Editing a nanobody against an SCP-2 sterol transfer family protein

The target was an SCP-2 sterol transfer family protein from Microscilla, possibly a single domain of it: MEEKDVTPTQIFDTLAIRFREAKALEHKIDSNLHFTLTDQTKGNYLYTVKVQNGKLEVKTGHHNKPTCTVRTKAQTYVDVNLGKTKPQMAIMLGKIKVSNLPEMFLFAQLFEKFTLDYVK

The starting nanobody, numbered sequentially along its chain, was: QVQLQESGGGLVQAGGSLRLSCAASGHKKFDDVEGWFRQAPGKEREFVGAIDQDGEFTSYADSVKDRFTISRDNAKNTVYLEMNNLKPEDTAVYYCAALGFDQGLDEGGDLYFYWGQGTQVTVSS

Predicted complex (target, then binder):
Amino acid sequence: MEEKDVTPTQIFDTLAIRFREAKALEHKIDSNLHFTLTDQTKGNYLYTVKVQNGKLEVKTGHHNKPTCTVRTKAQTYVDVNLGKTKPQMAIMLGKIKVSNLPEMFLFAQLFEKFTLDYVK
Amino acid sequence: QVQLQESGGGLVQAGGSLRLSCAASGHKKFDDVEGWFRQAPGKEREFVGAIDQDGEFTSYADSVKDRFTISRDNAKNTVYLEMNNLKPEDTAVYYCAALGFDQGLDEGGDLYFYWGQGTQVTVSS
Repeated sequence: MEEKDVTPTQIFDTLAIRFREAKALEHKIDSNLHFTLTDQTKGNYLYTVKVQNGKLEVKTGHHNKPTCTVRTKAQTYVDVNLGKTKPQMAIMLGKIKVSNLPEMFLFAQLFEKFTLDYVK
Repeated sequence: QVQLQESGGGLVQAGGSLRLSCAASGHKKFDDVEGWFRQAPGKEREFVGAIDQDGEFTSYADSVKDRFTISRDNAKNTVYLEMNNLKPEDTAVYYCAALGFDQGLDEGGDLYFYWGQGTQVTVSS
């Protein structure tokens, strides 16, 4: 898998194998994140990622009431996950809109870093 | 407790130059992302430029690209904005901002997002 071919779908598909259940339980995480990743060609990628009682649920579309919303371009989301830019920089630039910054960053800690090794 | 303090603002003629400085008071070190924003009267605050910890990544708003340069001096814990070829439309209050984590994200550090008090830049025709 080359970096240029990574899609948001592939990144979301790896969340289960990157999930840190022990950390989610330790911090008593109860989160329901809505992602909107825009793409001029393919349309928007919509995801709901829920973590509750140490269990992860990932679905396409927006489901239930969100505790945090994340909106950005699909390519920006991919670039952050590939380590091409820091999420702090993307937020400073206004490229990522987040309704709850502390929650989003804590949520990100619940997963091992994405690498190309996760997608084959 | 933590304050970001801008300095170097003032009145300048169109075509002129200014250098703004931003320093953190207290125990805060600039160690992640710092940026500059500006707000003209009656307008929303807008992004001007940002720089990461090492200075390796910089970004600028299109309206100031090639005229403004952001830099940092980590030894002095200071971030700068060099503004050249100033235009009347650059008139605004300029704000410094800092975003990052106190002890790094992986070590459970706390998120911070600080703003300065602002410094006035006025460009006369």

Every structure and every change in binding described here came from computation, and none from measurement.

The first variant made three edits in the binder's CDR3, L99->I, G108->L and D110->I, and it was a better predicted binder. I99 kept the leucine's contacts with target Q88 and I91 and added M92. Where the glycine had made no lasting contact, L108 lay against target H27, L106 and Q109, while I110 just grazed P102. In the binder's CDR1, D31 took over from D32 as the salt-bridge partner of target K86. The added nonpolar contact plausibly helped, though no single edit could be credited. This variant became the template, the design on which further edits were made.

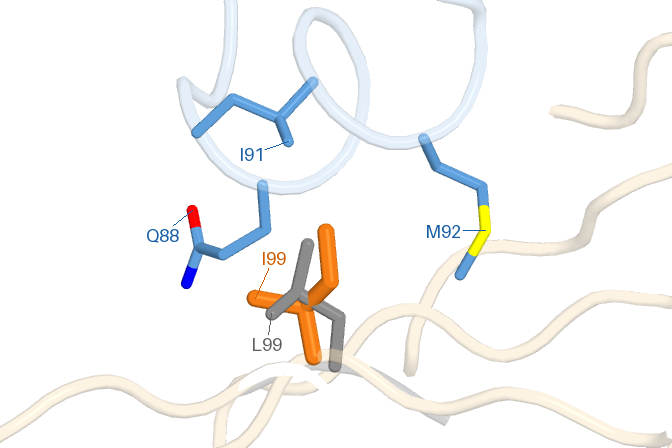
L99->I beside target Q88, I91 and M92, with the old side chain gray, the new one orange and the target's residues blue. The close-ups each come from a single predicted structure, whose polar contacts are dashed; only those that persist from model to model count as bonds in the text.

Next came G109->L and L111->A, both in CDR3, and the result was a predicted gain. Binder position 109 hydrogen-bonded to target Q109 through its backbone both before and after. The smaller A111 kept target F105 and exchanged Q88 for L101, while the binder's F101 now reached Q88. Perhaps trimming one side chain let the loop settle more closely. Both edits entered the template.

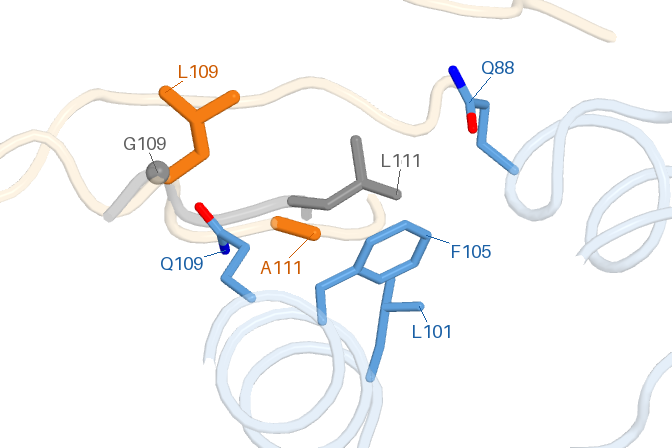
L111->A and G109->L with target Q88, L101, F105 and Q109.

The combination of F57->L in CDR2 with I99->V and F113->N in CDR3 was computed to be unfavorable. L57 still met target M89, but V99 let go of I91 and L101, and the polar N113 lost M92. Two smaller side chains thus covered less of a hydrophobic surface, a likely source of the loss. The template stayed as it was.

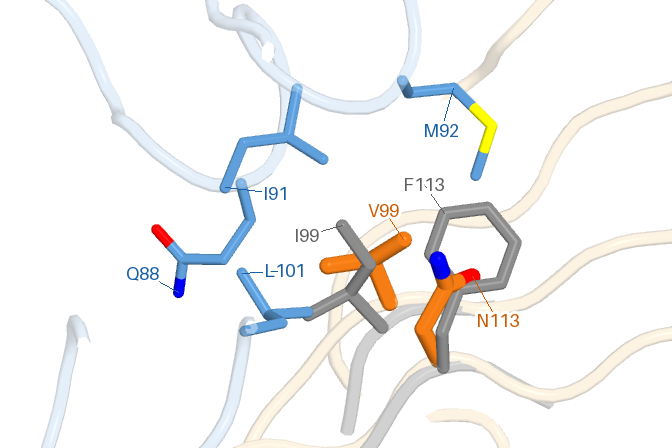
I99->V and F113->N with target Q88, I91, M92 and L101.

Pairing G35->L in CDR1 with I110->Y in CDR3 brought a large predicted loss. In the template, G35 lay just within reach of target M92, and I110 brushed P102 and L106. The variant could not be placed reliably on the target, so there were no new contacts to examine. Both edits added bulk, which made crowding a reasonable guess. Neither was kept.

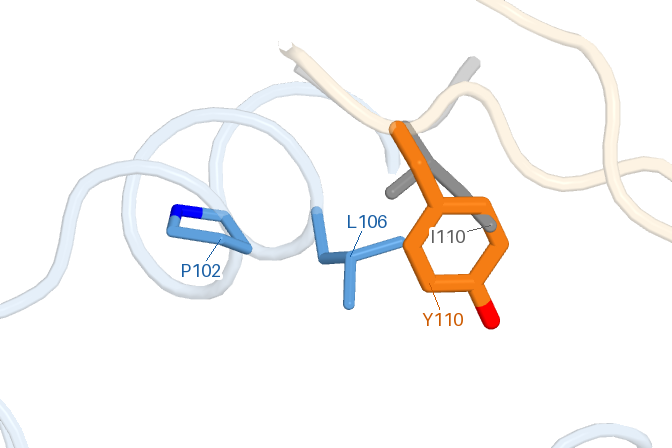
I110->Y with target P102 and L106.

With D31->I and F113->L, predicted binding was essentially unchanged. I31 gave up the salt bridge to target K86 and the backbone hydrogen bond to Q88, but the binder's neighboring D32 engaged both residues instead, apparently covering for it. L113 lost target M92 and only skimmed L101, so that M92 contact was evidently not indispensable. The template was retained.

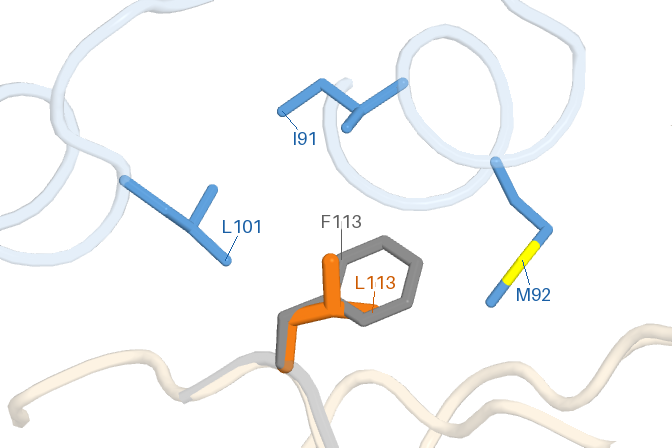
F113->L with target I91, M92 and L101.

The variant carrying I99->L and L108->Y was a much poorer predicted binder. L99 traded target M92 for F105, and Y108 kept all of the leucine's partners while adding target K23 and L110. These contacts did not explain so large a drop, and they showed that touching more residues need not mean fitting better. The edits were dropped.

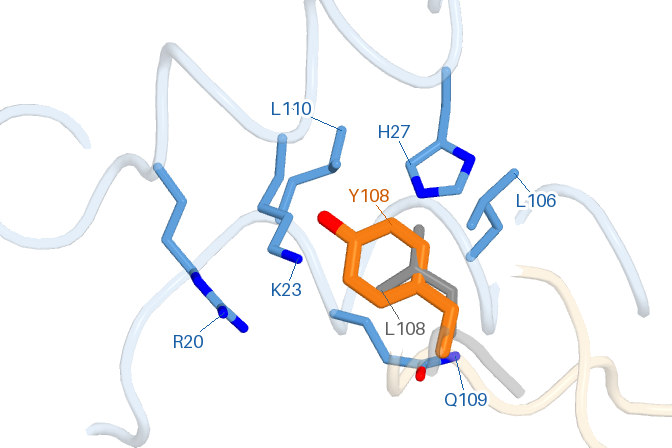
L108->Y with target R20, K23, H27, L106, Q109 and L110.

Another variant combined F57->L, L108->S and A111->V, for a predicted loss. L57 now hardly reached target M89. The small, polar S108 lost target L106 and Q109 and kept only a faint touch on H27, and V111 held F105 but not L101. Nonpolar contact thinned at all three sites, any of which might have mattered. The template stood.

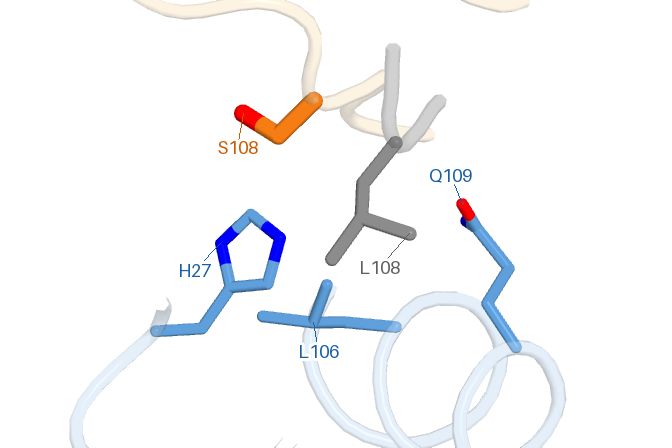
L108->S with target H27, L106 and Q109.

L109->T together with F113->V made a poorer predicted binder. T109 preserved the backbone hydrogen bond to target Q109 and added a second bond to it. V113 kept target L101 but lost M92, as did the binder's A97. Since the earlier variant with L113 had been neutral, the cost may have come from uncovering M92 further or from removing the leucine at 109. The variant was set aside.

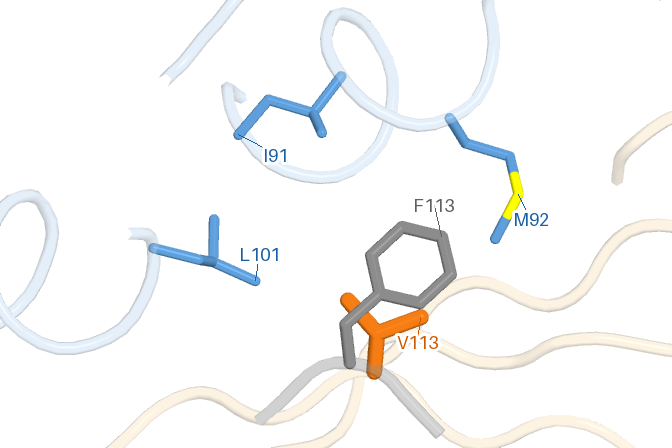
F113->V with target I91, M92 and L101.

The CDR3 edits G104->Y and E107->D were computed to be favorable. Y104 rested on target L106, where the glycine had offered no stable contact. E107 had only grazed target Q109, whereas the shorter D107 formed salt bridges with R20 and K23. The charge was the same, so its placement may have mattered, as may the new ring. Although the binder's A111 lost target L101, this became the template.

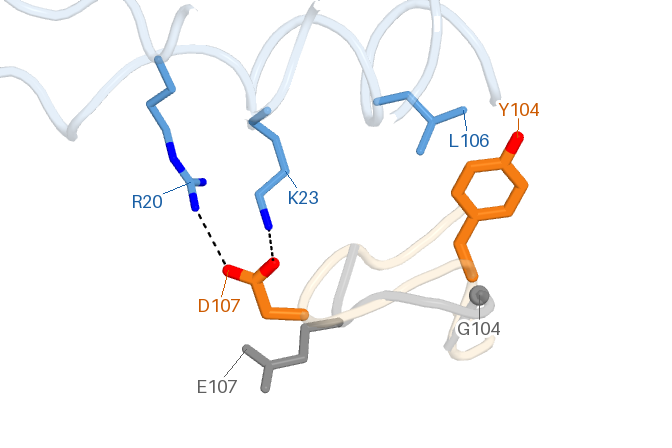
E107->D and G104->Y with target R20, K23 and L106.

A predicted loss followed from I110->L and A111->P. L110 met target P102 and L106 just as the isoleucine had, and P111 still met F105. Apart from looser contact between binder D31 and target K86, little changed, so the contacts gave no clear reason. Proline restricts the backbone and might have strained the loop. Neither edit went forward.

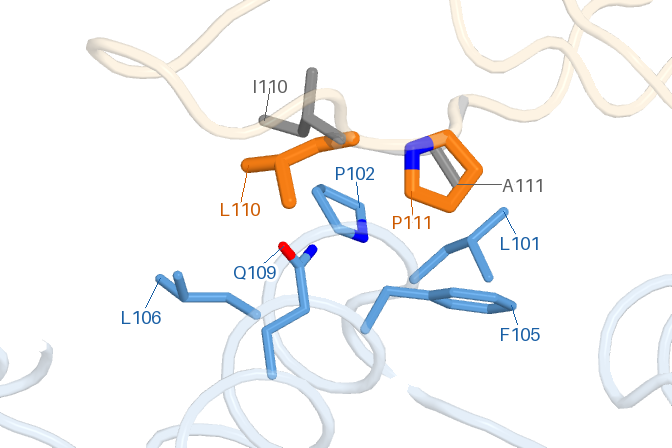
A111->P and I110->L with target L101, P102, F105, L106 and Q109.

Introducing I99->Y and D106->E proved unfavorable in the prediction. Y99 hydrogen-bonded to the target backbone at Q88 and M92 but lost I91. The binder's D106 had hydrogen-bonded to target H27, despite lying near the like-charged E26, and E106 made no consistent contact at all. The new hydrogen bonds seemingly did not repay what was given up, and the template was left alone.

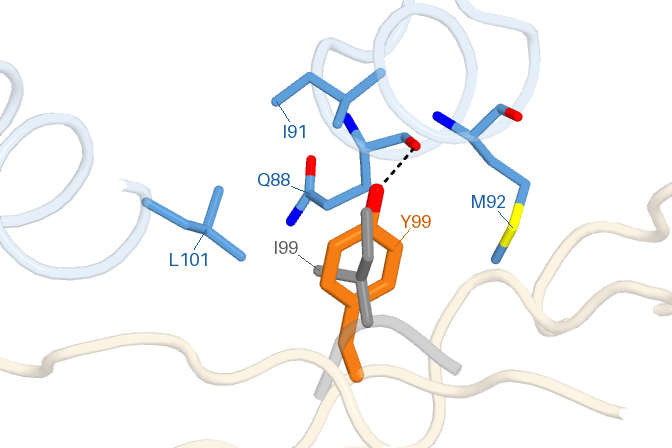
I99->Y with target Q88, I91, M92 and L101.

The variant with D31->Y, L109->S and Y112->V was a poorer predicted binder. Y31 lost target K86 and Q88, and this time the binder's D32 picked up only Q88. S109, like threonine before it, added a hydrogen bond to target Q109. V112 left target P102 and only brushed L101. The binder's Y104 also lost target L106, and its D107 lost R20. The changes were too widespread to blame one edit, and all three were discarded.

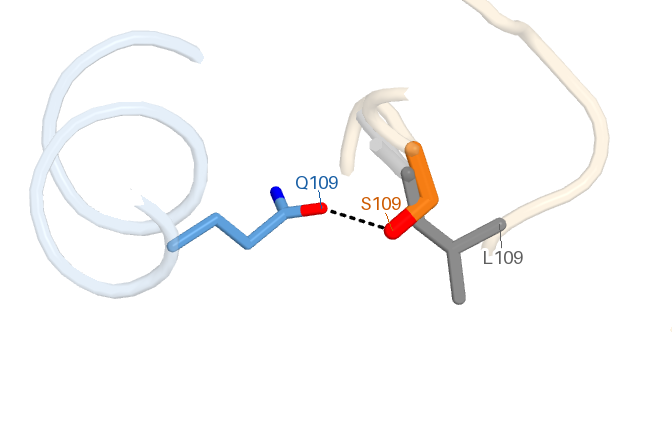
L109->S with target Q109.

Y112->T, made alone in CDR3, gave a predicted loss. The tyrosine had lain against target P102, while the threonine only skimmed L101, and several polar contacts elsewhere shifted. Aromatic rings pair well with proline, and losing that pairing was a plausible cause, consistent with the valine variant. The template kept its tyrosine.

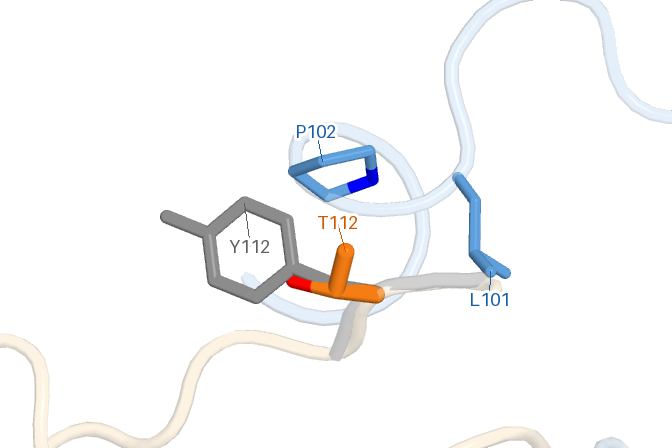
Y112->T with target L101 and P102.

L105->G, also a lone CDR3 edit, yielded a better predicted binder. The leucine had pressed against target H27, which the glycine scarcely reached. The hydrogen bond to H27 passed from binder D106 to D107, which lost its salt bridge to target R20 and came near E26. These contacts did not obviously amount to a gain, though glycine may have let the loop adopt a more comfortable shape. The edit joined the template.

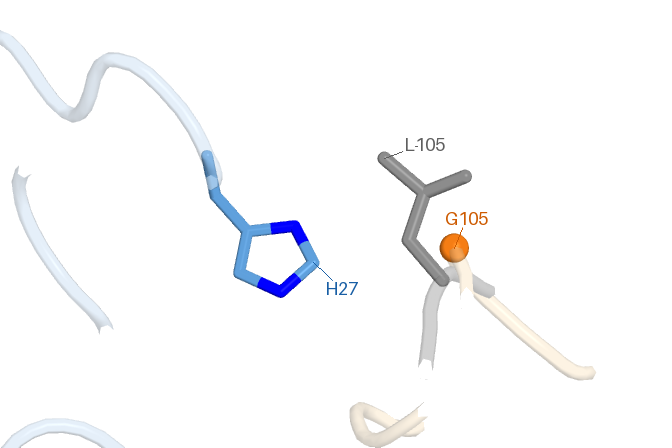
L105->G with target H27.

F101->W with Y104->M was computed to be strongly unfavorable. W101 met target Q88 and F105, as the phenylalanine had, and M104 kept target L106 but lost H27. The binder's I99 lost target L101, and D32 replaced D31 at target K86. The larger ring may have displaced its neighbors, but the contacts only partly accounted for the size of the loss. The variant was not adopted.

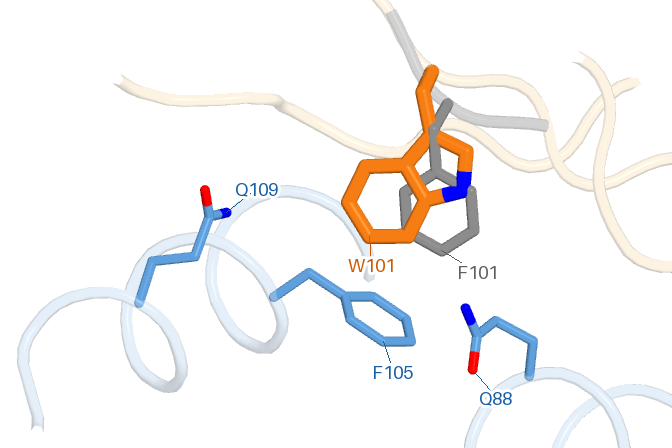
F101->W with target Q88, F105 and Q109.

The best design was therefore the template carrying L99->I, G104->Y, L105->G, E107->D, G108->L, G109->L, D110->I and L111->A, all in CDR3. It was a far better predicted binder than the start, with a confidently modelled interface: QVQLQESGGGLVQAGGSLRLSCAASGHKKFDDVEGWFRQAPGKEREFVGAIDQDGEFTSYADSVKDRFTISRDNAKNTVYLEMNNLKPEDTAVYYCAAIGFDQYGDDLLIAYFYWGQGTQVTVSS

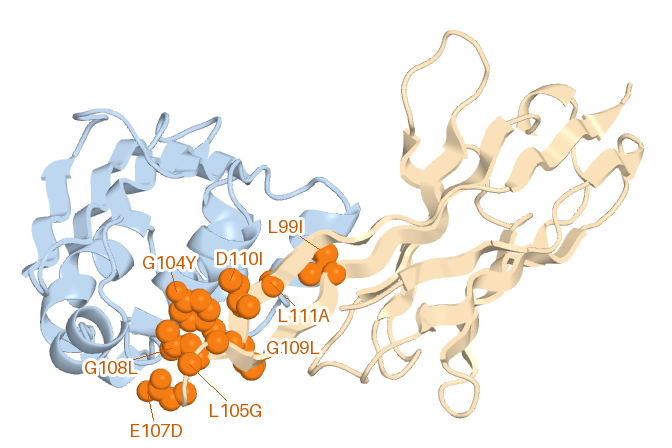
The whole final complex, with the target pale blue, the binder pale orange and the side chains that differ from the start as orange spheres.

So what did this target want? The predictions favored close, mostly nonpolar coverage of its helices. Target M89, M92 and L93 were met by the binder's V33, F37, F47, A50, F57, S59 and A97, all unchanged from the start. Toward target I91, M92, L101 and F105, the favored binder had isoleucine at 99, phenylalanine at 101, a small alanine at 111 and a sizable hydrophobic residue at 113. Around target H27, P102 and L106, it had tyrosines at 104 and 112, leucine at 108, isoleucine at 110 and a flexible glycine at 105.

For polar contacts, the predictions favored an aspartate at binder position 31 or 32 facing target K86, and another at 107 near target K23 and H27. Binder position 109 bonded to target Q109 through its backbone, and variants adding a hydroxyl there did not improve on leucine.

The largest predicted losses came in variants that put bulkier residues at binder positions 35 and 110, at 108, or at 101. Smaller losses accompanied proline at 111, valine or tyrosine at 99, and small residues at 108, 112 or 113. Only the preferences at 105 and 112 rested on single edits, so the rest were more tentative. Overall, the predictions favored side chains sized to their sites over extra bulk or extra hydrogen bonds.